# A minibinder against a Hirschia DUF6881 protein

The starting design, a 72-residue minibinder, lay with one strand paired to a loop of its target, a DUF6881 domain-containing protein from Hirschia. All structures and binding changes described here came from computation, and none was observed experimentally.

Target sequence: MSAKYLRVMWHDTLPDEPMELYYEIQPTKCVTRMIEIFDDGIPYADSLEIALRRYPPPANKSCLCDGIFPSSDAYDILFQTSDFSYNEISKSQFDKLFMRANIKN

Starting binder: RKRAGILRLYTKDGEIVNHPVSLSMSDEVLKKIIKQFGVEKVEVIESNYSDEEAKKILEKALRVLEEYRRSQ

Predicted starting complex, target first:
Amino acid sequence: MSAKYLRVMWHDTLPDEPMELYYEIQPTKCVTRMIEIFDDGIPYADSLEIALRRYPPPANKSCLCDGIFPSSDAYDILFQTSDFSYNEISKSQFDKLFMRANIKN
Amino acid sequence: RKRAGILRLYTKDGEIVNHPVSLSMSDEVLKKIIKQFGVEKVEVIESNYSDEEAKKILEKALRVLEEYRRSQ
């Protein structure tokens, strides 16, 4: 079993809303890496390892680790809402973007 | 730039969906999300917002959820 990579596009965003979000989702539905892109086009990334340092247990203040993100059912919803678009991408596409992203502290 | 807020949505079918949210998100968008996923309960889990900001998002989401329930 392998991770899934999800792209979420947020249409008609405000400045405090990312235009694109990317998630690395494990078979357990745990999110282990993510990327957000705001209107400046600069990708900002986070990982479970970094998030756990930021919020060590027992704090549960991050969507990484124990965060459950849209499953394949989110793809089925994609075509029913005009405010968000959801689609799966490849690991290669995710990795390229993640490697170019600024890491969140 | 800080991470988007995240609503944790508990569906009537027992599933959990984490969905992006912002302080500025409209009632109309929240209602679409609630209707589309069949949401029963909501939480705000993203920590990049202050406690006060997260409370405002949650209060708005709860109000929209209640209005949706009454319309059913």
């Amino acid at each position: 079993m392998s991770a899934k990579y999800l792209r979420v596009m947020w249409h008609d965003t405000l400045p405090d809303e990312p235009m694109e979000l990317y998630y690395e989702i494990q078979p357990t539905k745990c999110v282990t890496r993510m990327i957000e892109i705001f209107d400046d086009g600069i990708p900002y990334a986070d990982s479970l390892e970094i998030a756990l340092r930021r919020y060590p247990p027992p704090a549960n203040k991050s969507c990484l680790c124990d965060g459950i993100f849209p499953s394949s059912d989110a793809y089925d919803i994609l075509f029913q809402t005009s405010d968000f678009s959801y689609n799966e991408i490849s690991k290669s596409q995710f990795d390229k973007l993640f490697m170019r992203a600024n890491i969140k502290n | 730039r800080k991470r988007a807020g995240i609503l944790r949505l508990y569906t009537k079918d027992g599933e959990i969906v984490n969905h992006p949210v912002s302080l500025s998100m409209s009632d109309e968008v929240l209602k679409k999300i609630i209707k589309q996923f069949g949401v029963e309960k909501v939480e705000v889990i993203e920590s990049n917002y202050s406690d006060e900001e997260a409370k405002k998002i949650l209060e708005k989401a709860l109000r929209v959820l209640e209005e949706y329930r009454r319309s059913q």

The binder's second strand joined the backbone of target Ile68 through Asn18 and placed Pro20 against target Trp10 and Leu21. Its N-terminal loop lay across target Glu36, Phe38 and Tyr44, while its first helix reached target Ile77, Thr81 and Asp83. Each mutant was built on the best design so far, called the baseline. Substitutions always refer to the binder.

## The N-terminal loop and the strands

The first mutant combined Ala4 to Pro with His19 to Ser. Ala4 had touched target Pro18 and made a backbone hydrogen bond to target Glu36; His19 had contacted target Phe84 and Tyr86. Predicted affinity fell, and the pair was dropped. No reliable pose emerged, but proline lacks a backbone NH and serine offers little packing surface, so either could have contributed.

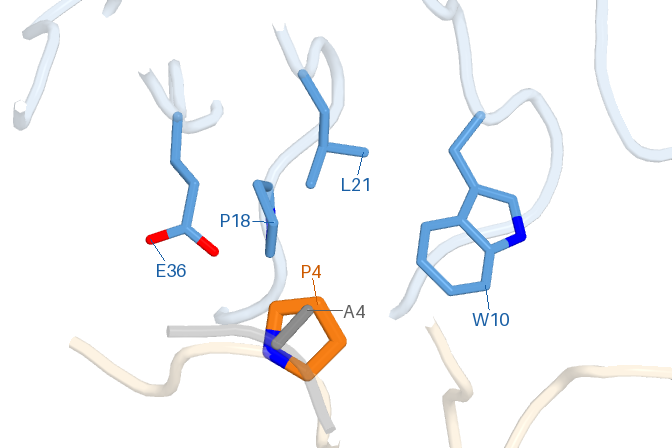
Binder Ala4 to Pro near target Trp10, Pro18, Leu21 and Glu36, with the old side chain gray, the new one orange and target residues blue. In every panel, a dashed line is a polar contact in that particular model; the discussion ignores those that don't recur across predictions.

Next came Asn18 to Pro, Lys32 to Glu and Tyr49 to Phe. Asn18 had paired with target Ile68, Lys32 had formed a salt bridge with target Asp83, and Tyr49 had only grazed the target. Predicted binding was far weaker, and the mutant was discarded. Its placement was too uncertain to read contacts from, although proline would be expected to disrupt strand pairing and glutamate to repel the aspartate.

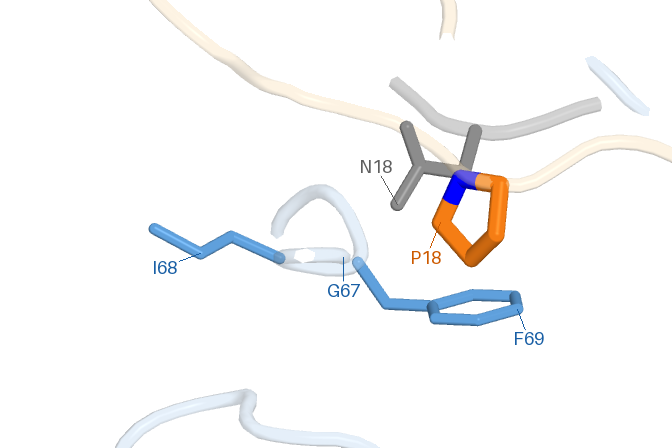
Binder Asn18 to Pro beside target Gly67, Ile68 and Phe69.

Arg3 to His and Lys32 to His replaced the binder's salt-bridge partners for target Asp46 and Asp83, respectively. The pair was predicted to be neutral, leaving the baseline unchanged. In a shifted pose, His3 hydrogen-bonded to target Glu36 and packed against Phe38 and Tyr44, while His32 met target Leu78. These contacts may have compensated for the lost charge pairs.

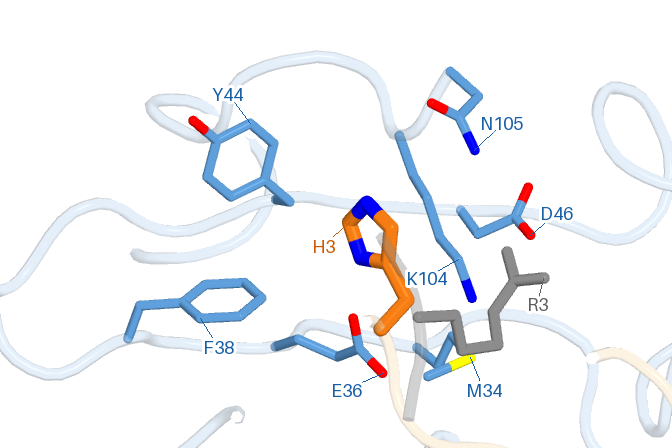
Binder Arg3 to His near target Glu36, Phe38, Tyr44 and Asp46.

Ile6 to Leu, Pro20 to Ile and Ile45 to Leu exchanged nonpolar side chains. Both isoleucines had touched target Cys63, Ile6 also reaching Phe69, and Pro20 had rested on target Trp10 and Leu21. The mutant was expected to be a weaker binder and was set aside. Leu6 lost target Phe69, Leu45 lost Cys63, and Ile20 traded Leu21 for Phe84, suggesting that shape mattered as well as hydrophobicity.

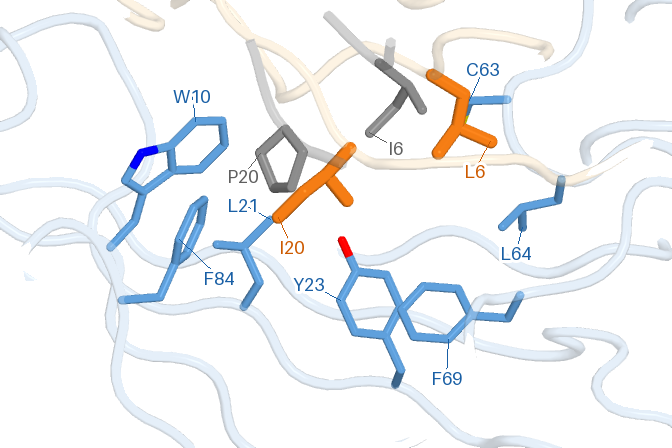
Binder Pro20 to Ile and Ile6 to Leu among target Trp10, Leu21, Cys63, Phe69 and Phe84.

## The loops and position 6

Another mutant carried Arg1 to His, Ile6 to Thr and Leu23 to Arg. Arg1 had lain on target Phe38 and Tyr44, Ile6 on Cys63 and Phe69, and Leu23 had barely reached target Asp16. Predicted affinity rose, and all three substitutions entered the baseline. The pose shifted, and Arg23 formed salt bridges with target Asp16 and Glu17. Because His1 and Thr6 both lost contacts, this charge pairing was the likeliest source of the gain, though binder Lys2 also found target Asp40.

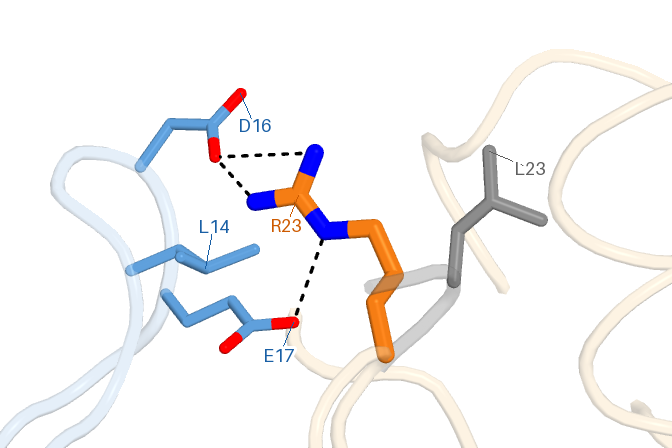
Binder Leu23 to Arg beside target Leu14, Asp16 and Glu17.

Thr6 to Tyr was then paired with Ser47 to Glu. Thr6 had touched only target Cys63, and Ser47 had no persistent contact in this baseline. The pair was predicted to stabilize the complex and was retained. Tyr6 hydrogen-bonded to target Tyr23 and recovered the packing with Phe69. Glu47 formed salt bridges with target Arg54 and Lys104, despite the nearby negative charge of target Asp46. Both an aromatic ring in an aromatic patch and an acid between bases could have helped.

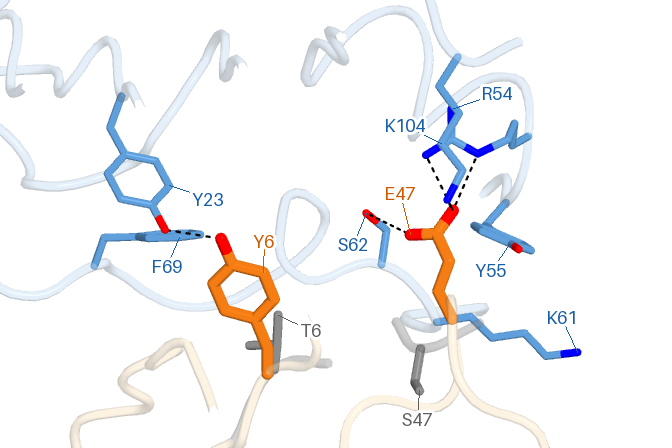
Binder Ser47 to Glu and Thr6 to Tyr near target Tyr23, Arg54, Phe69 and Lys104, with the old binder laid onto the new pose.

His1 to Trp and Tyr6 to Met followed. His1 had by now settled on target Phe38 and Tyr44, hydrogen-bonding to Asp40, while Tyr6 contacted target Tyr23, Cys63 and Phe69. Predicted affinity fell sharply, so the baseline stood. Trp1 left target Phe38 and Asp40 for the target's C-terminal residues, and Met6 kept only Cys63. Losing a hydrogen bond and aromatic packing at each site probably outweighed the new contacts.

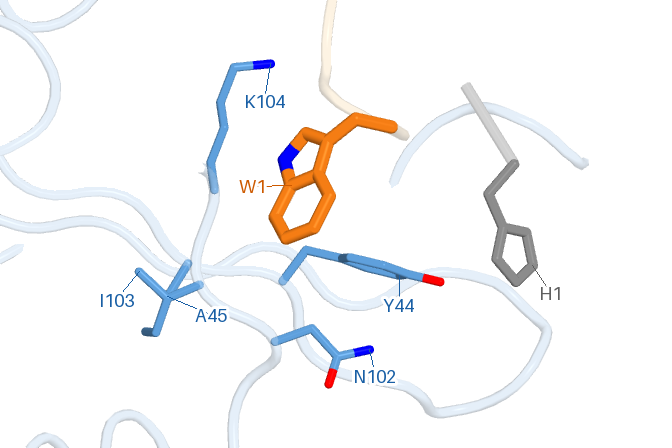
Binder His1 to Trp near target Tyr44, Asn102, Ile103 and Lys104, with the old binder laid onto the new pose.

Ser24 to Leu and Glu28 to Phe changed a residue touching target Leu14 and one with no lasting contact. The combination was predicted to be deleterious and was not kept. Leu24 still met target Leu14, and Phe28 reached target Thr81. These contacts did not explain the decline.

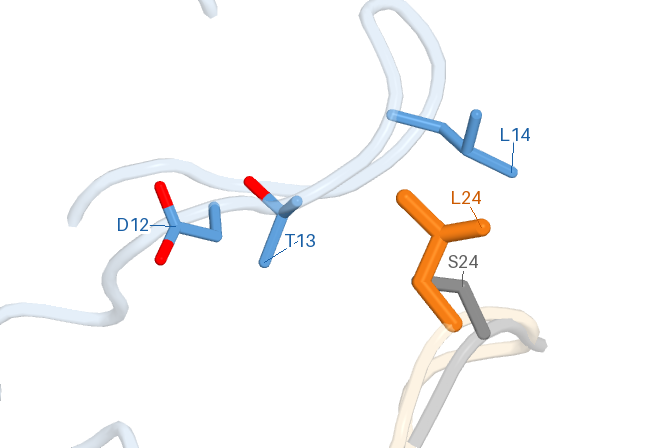
Binder Ser24 to Leu beside target Asp12, Thr13 and Leu14.

Arg3 to Leu was combined with Glu47 to Asp. Arg3 had formed a salt bridge with target Glu36 but sat close to the like-charged Lys104, and Glu47 had bridged target Arg54 and Lys104. Predicted binding was essentially unchanged, and neither substitution was adopted. Asp47 preserved both salt bridges, while Leu3 packed against target Phe38 and Tyr44. As with histidine earlier, packing appeared able to stand in for charge at position 3.

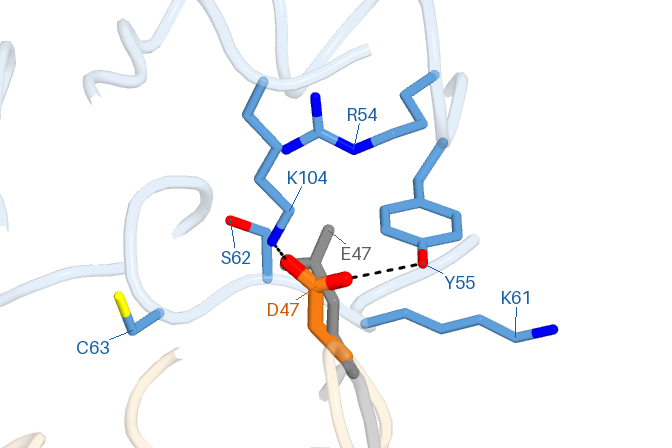
Binder Glu47 to Asp near target Arg54, Tyr55, Lys61 and Lys104.

Tyr6 to Arg and Asn18 to Phe altered two neighbors of target Cys63 and Phe69. Tyr6 had hydrogen-bonded to target Tyr23, and Asn18 to the backbone of target Cys63, Asp66 and Ile68. This mutant was expected to be a much weaker binder and was abandoned. Arg6 gained a salt bridge with target Glu36 but lost the aromatic contacts. Phe18 lost the hydrogen bonds, including the strand pairing, which suggested that a ring was a poor substitute for an amide beside exposed backbone.

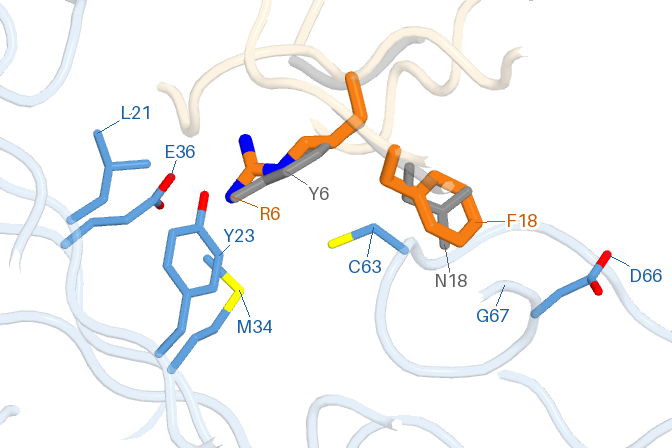
Binder Asn18 to Phe and Tyr6 to Arg near target Tyr23, Glu36, Cys63, Asp66 and Gly67.

## The first helix and the N-terminus

His1 to Lys was made together with Val29 to His. His1 had contacted target Phe38, Asp40 and Tyr44, whereas Val29 had only brushed target Ser82 and Asp83. Predicted binding was stronger, and this mutant became the baseline. Lys1 kept the aromatic packing and formed a salt bridge with target Asp40. His29 packed against target Thr81 and Phe84 and hydrogen-bonded to the backbone of Leu78. Each plausibly helped by combining packing with a polar interaction.

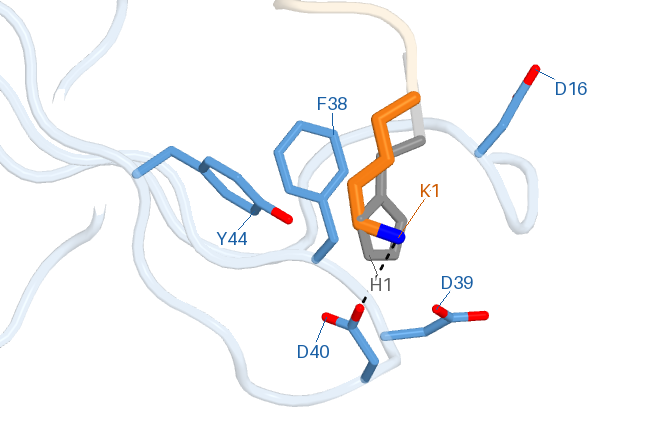
Binder His1 to Lys near target Phe38, Asp40 and Tyr44.

The next mutant contained Ser22 to Tyr, Ser26 to Tyr and His29 to Leu. Ser22 had touched target Trp10, Ser26 had skimmed target Asp83, and His29 had contacted target Leu78, Thr81 and Phe84. The set was predicted to destabilize the complex greatly and was rejected. Tyr22 added packing with target Glu17 and Tyr26 with Asp83, but Leu29 retained only Phe84, from which binder His19 and Pro20 also withdrew. The missing His29 hydrogen bond and the added bulk were both possible causes.

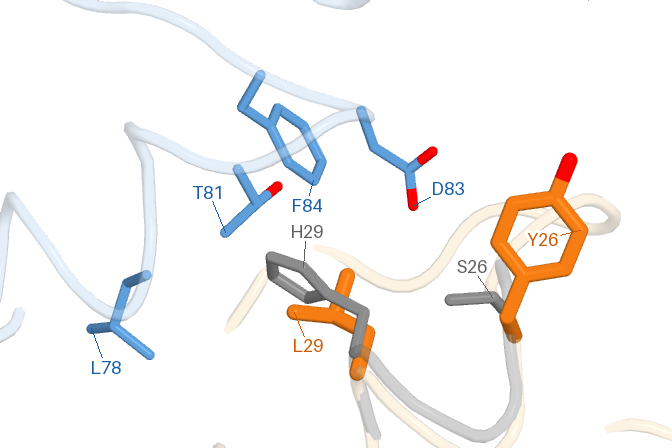
Binder His29 to Leu and Ser26 to Tyr near target Leu78, Thr81, Asp83 and Phe84.

Lys1 to His and Lys32 to Ala replaced the salt-bridge partner of target Asp40 and a residue with only slight contact to target Ile77 and Thr81. Predicted affinity dropped steeply, and both lysines stayed. His1 made a hydrogen bond in place of the salt bridge, and Ala32 touched target Phe79, while binder His19, Pro20 and Met25 lost packing around target Leu78, Phe79 and Phe84. Histidine had served at position 1 in earlier baselines, so this loosening may have mattered alongside the lost charges.

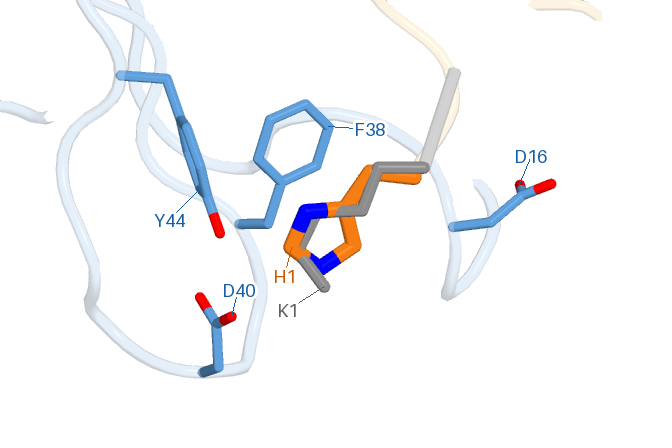
Binder Lys1 to His near target Phe38, Asp40 and Tyr44.

## Position 22 and the first helix

Ser22 to Asn was paired with Glu46 to Asp. Ser22 had rested on target Trp10, and Glu46 had scarcely touched target Lys61. The substitutions were predicted to be beneficial and were carried forward. Asn22 kept the Trp10 contact and hydrogen-bonded to target Glu17, while binder Asp46 remained peripheral. The amide was the more likely contributor, although binder Arg8 and Glu15 also gained salt bridges with target Asp66 and Lys29, respectively.

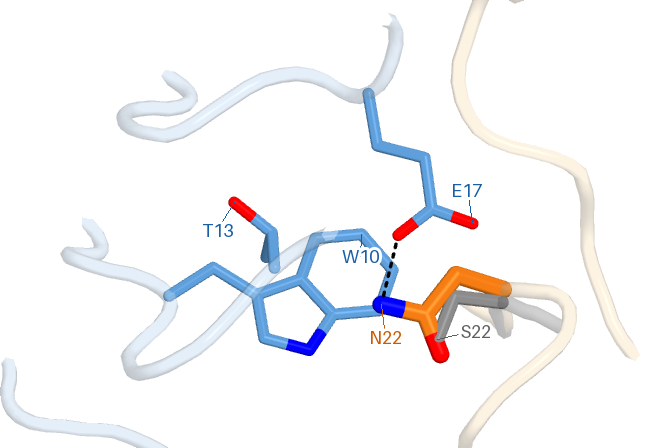
Binder Ser22 to Asn beside target Trp10, Thr13 and Glu17.

Asn22 to Gly and Phe37 to Leu trimmed a side chain contacting target Trp10 and Glu17 and another packed against target Pro70 and Leu78. Predicted binding was weaker, and the baseline was kept. Both smaller residues made only glancing contact, so lost packing and the missing hydrogen bond probably accounted for the decline.

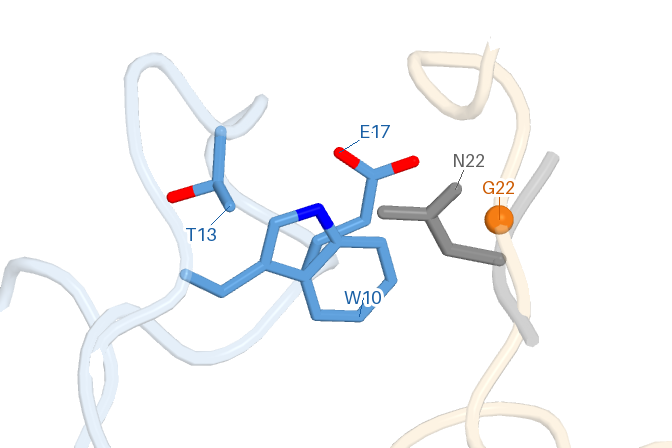
Binder Asn22 to Gly beside target Trp10, Thr13 and Glu17.

Asn22 to Gly was also tried with His29 to Thr, replacing the ring that lay against target Leu78, Thr81 and Phe84. Predicted affinity fell, and the mutant was dropped. Thr29 hydrogen-bonded to target Thr81 and Asp83 but lost Leu78, and Gly22 again hardly reached the target. In both glycine mutants, binder Lys2 also took over the contacts of Lys1. The shared result pointed toward Asn22, although it was never changed alone.

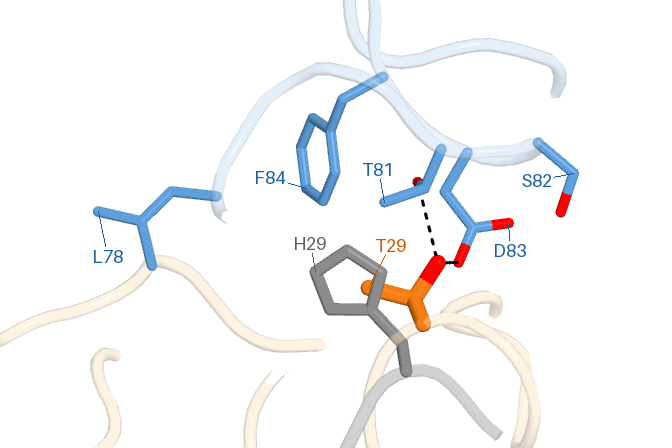
Binder His29 to Thr near target Leu78, Thr81, Asp83 and Phe84.

## What the target wants from a binder

The best design was the baseline established by Ser22 to Asn and Glu46 to Asp. It also differed from the start by Arg1 to Lys, Ile6 to Tyr, Leu23 to Arg, Val29 to His and Ser47 to Glu. Its interface was modelled with confidence, and its predicted binding was far stronger than that of the starting design.

Final binder: KKRAGYLRLYTKDGEIVNHPVNRSMSDEHLKKIIKQFGVEKVEVIDENYSDEEAKKILEKALRVLEEYRRSQ

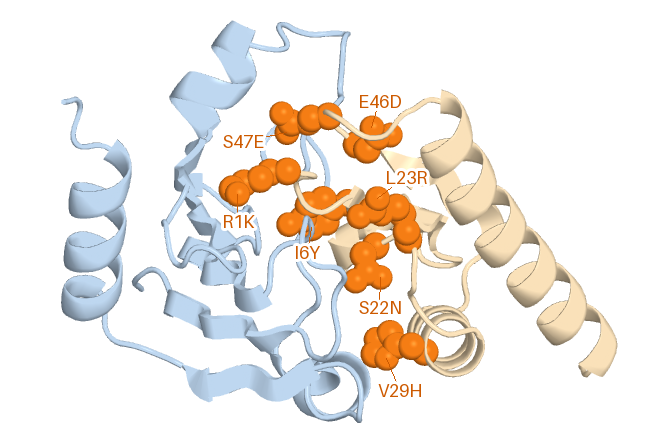
The final complex, with the target pale blue, the binder pale orange and side chains that differ from the start as orange spheres.

Because substitutions always came in groups, preferences at single positions remained inferences. The predictions favored a paired strand with Asn18 hydrogen-bonding to the target backbone around Cys63 to Ile68, supported by His19, Pro20 and Phe37 on nonpolar target surface. They also favored side chains that both packed and hydrogen-bonded: Tyr6 at target Tyr23, Asn22 at target Trp10 and Glu17, and His29 at target Leu78 and Phe84.

Around these, the predictions favored complementary charges, with Lys1 at target Asp40, Arg23 at target Asp16 and Glu17, and an acid at position 47 facing target Arg54. Position 3 appeared tolerant. They argued against proline at positions 4 and 18, phenylalanine at 18, glycine at 22, replacing Tyr6 or His29 with the non-aromatic residues tried, and adding hydrophobic bulk at the edges without a polar interaction to accompany it.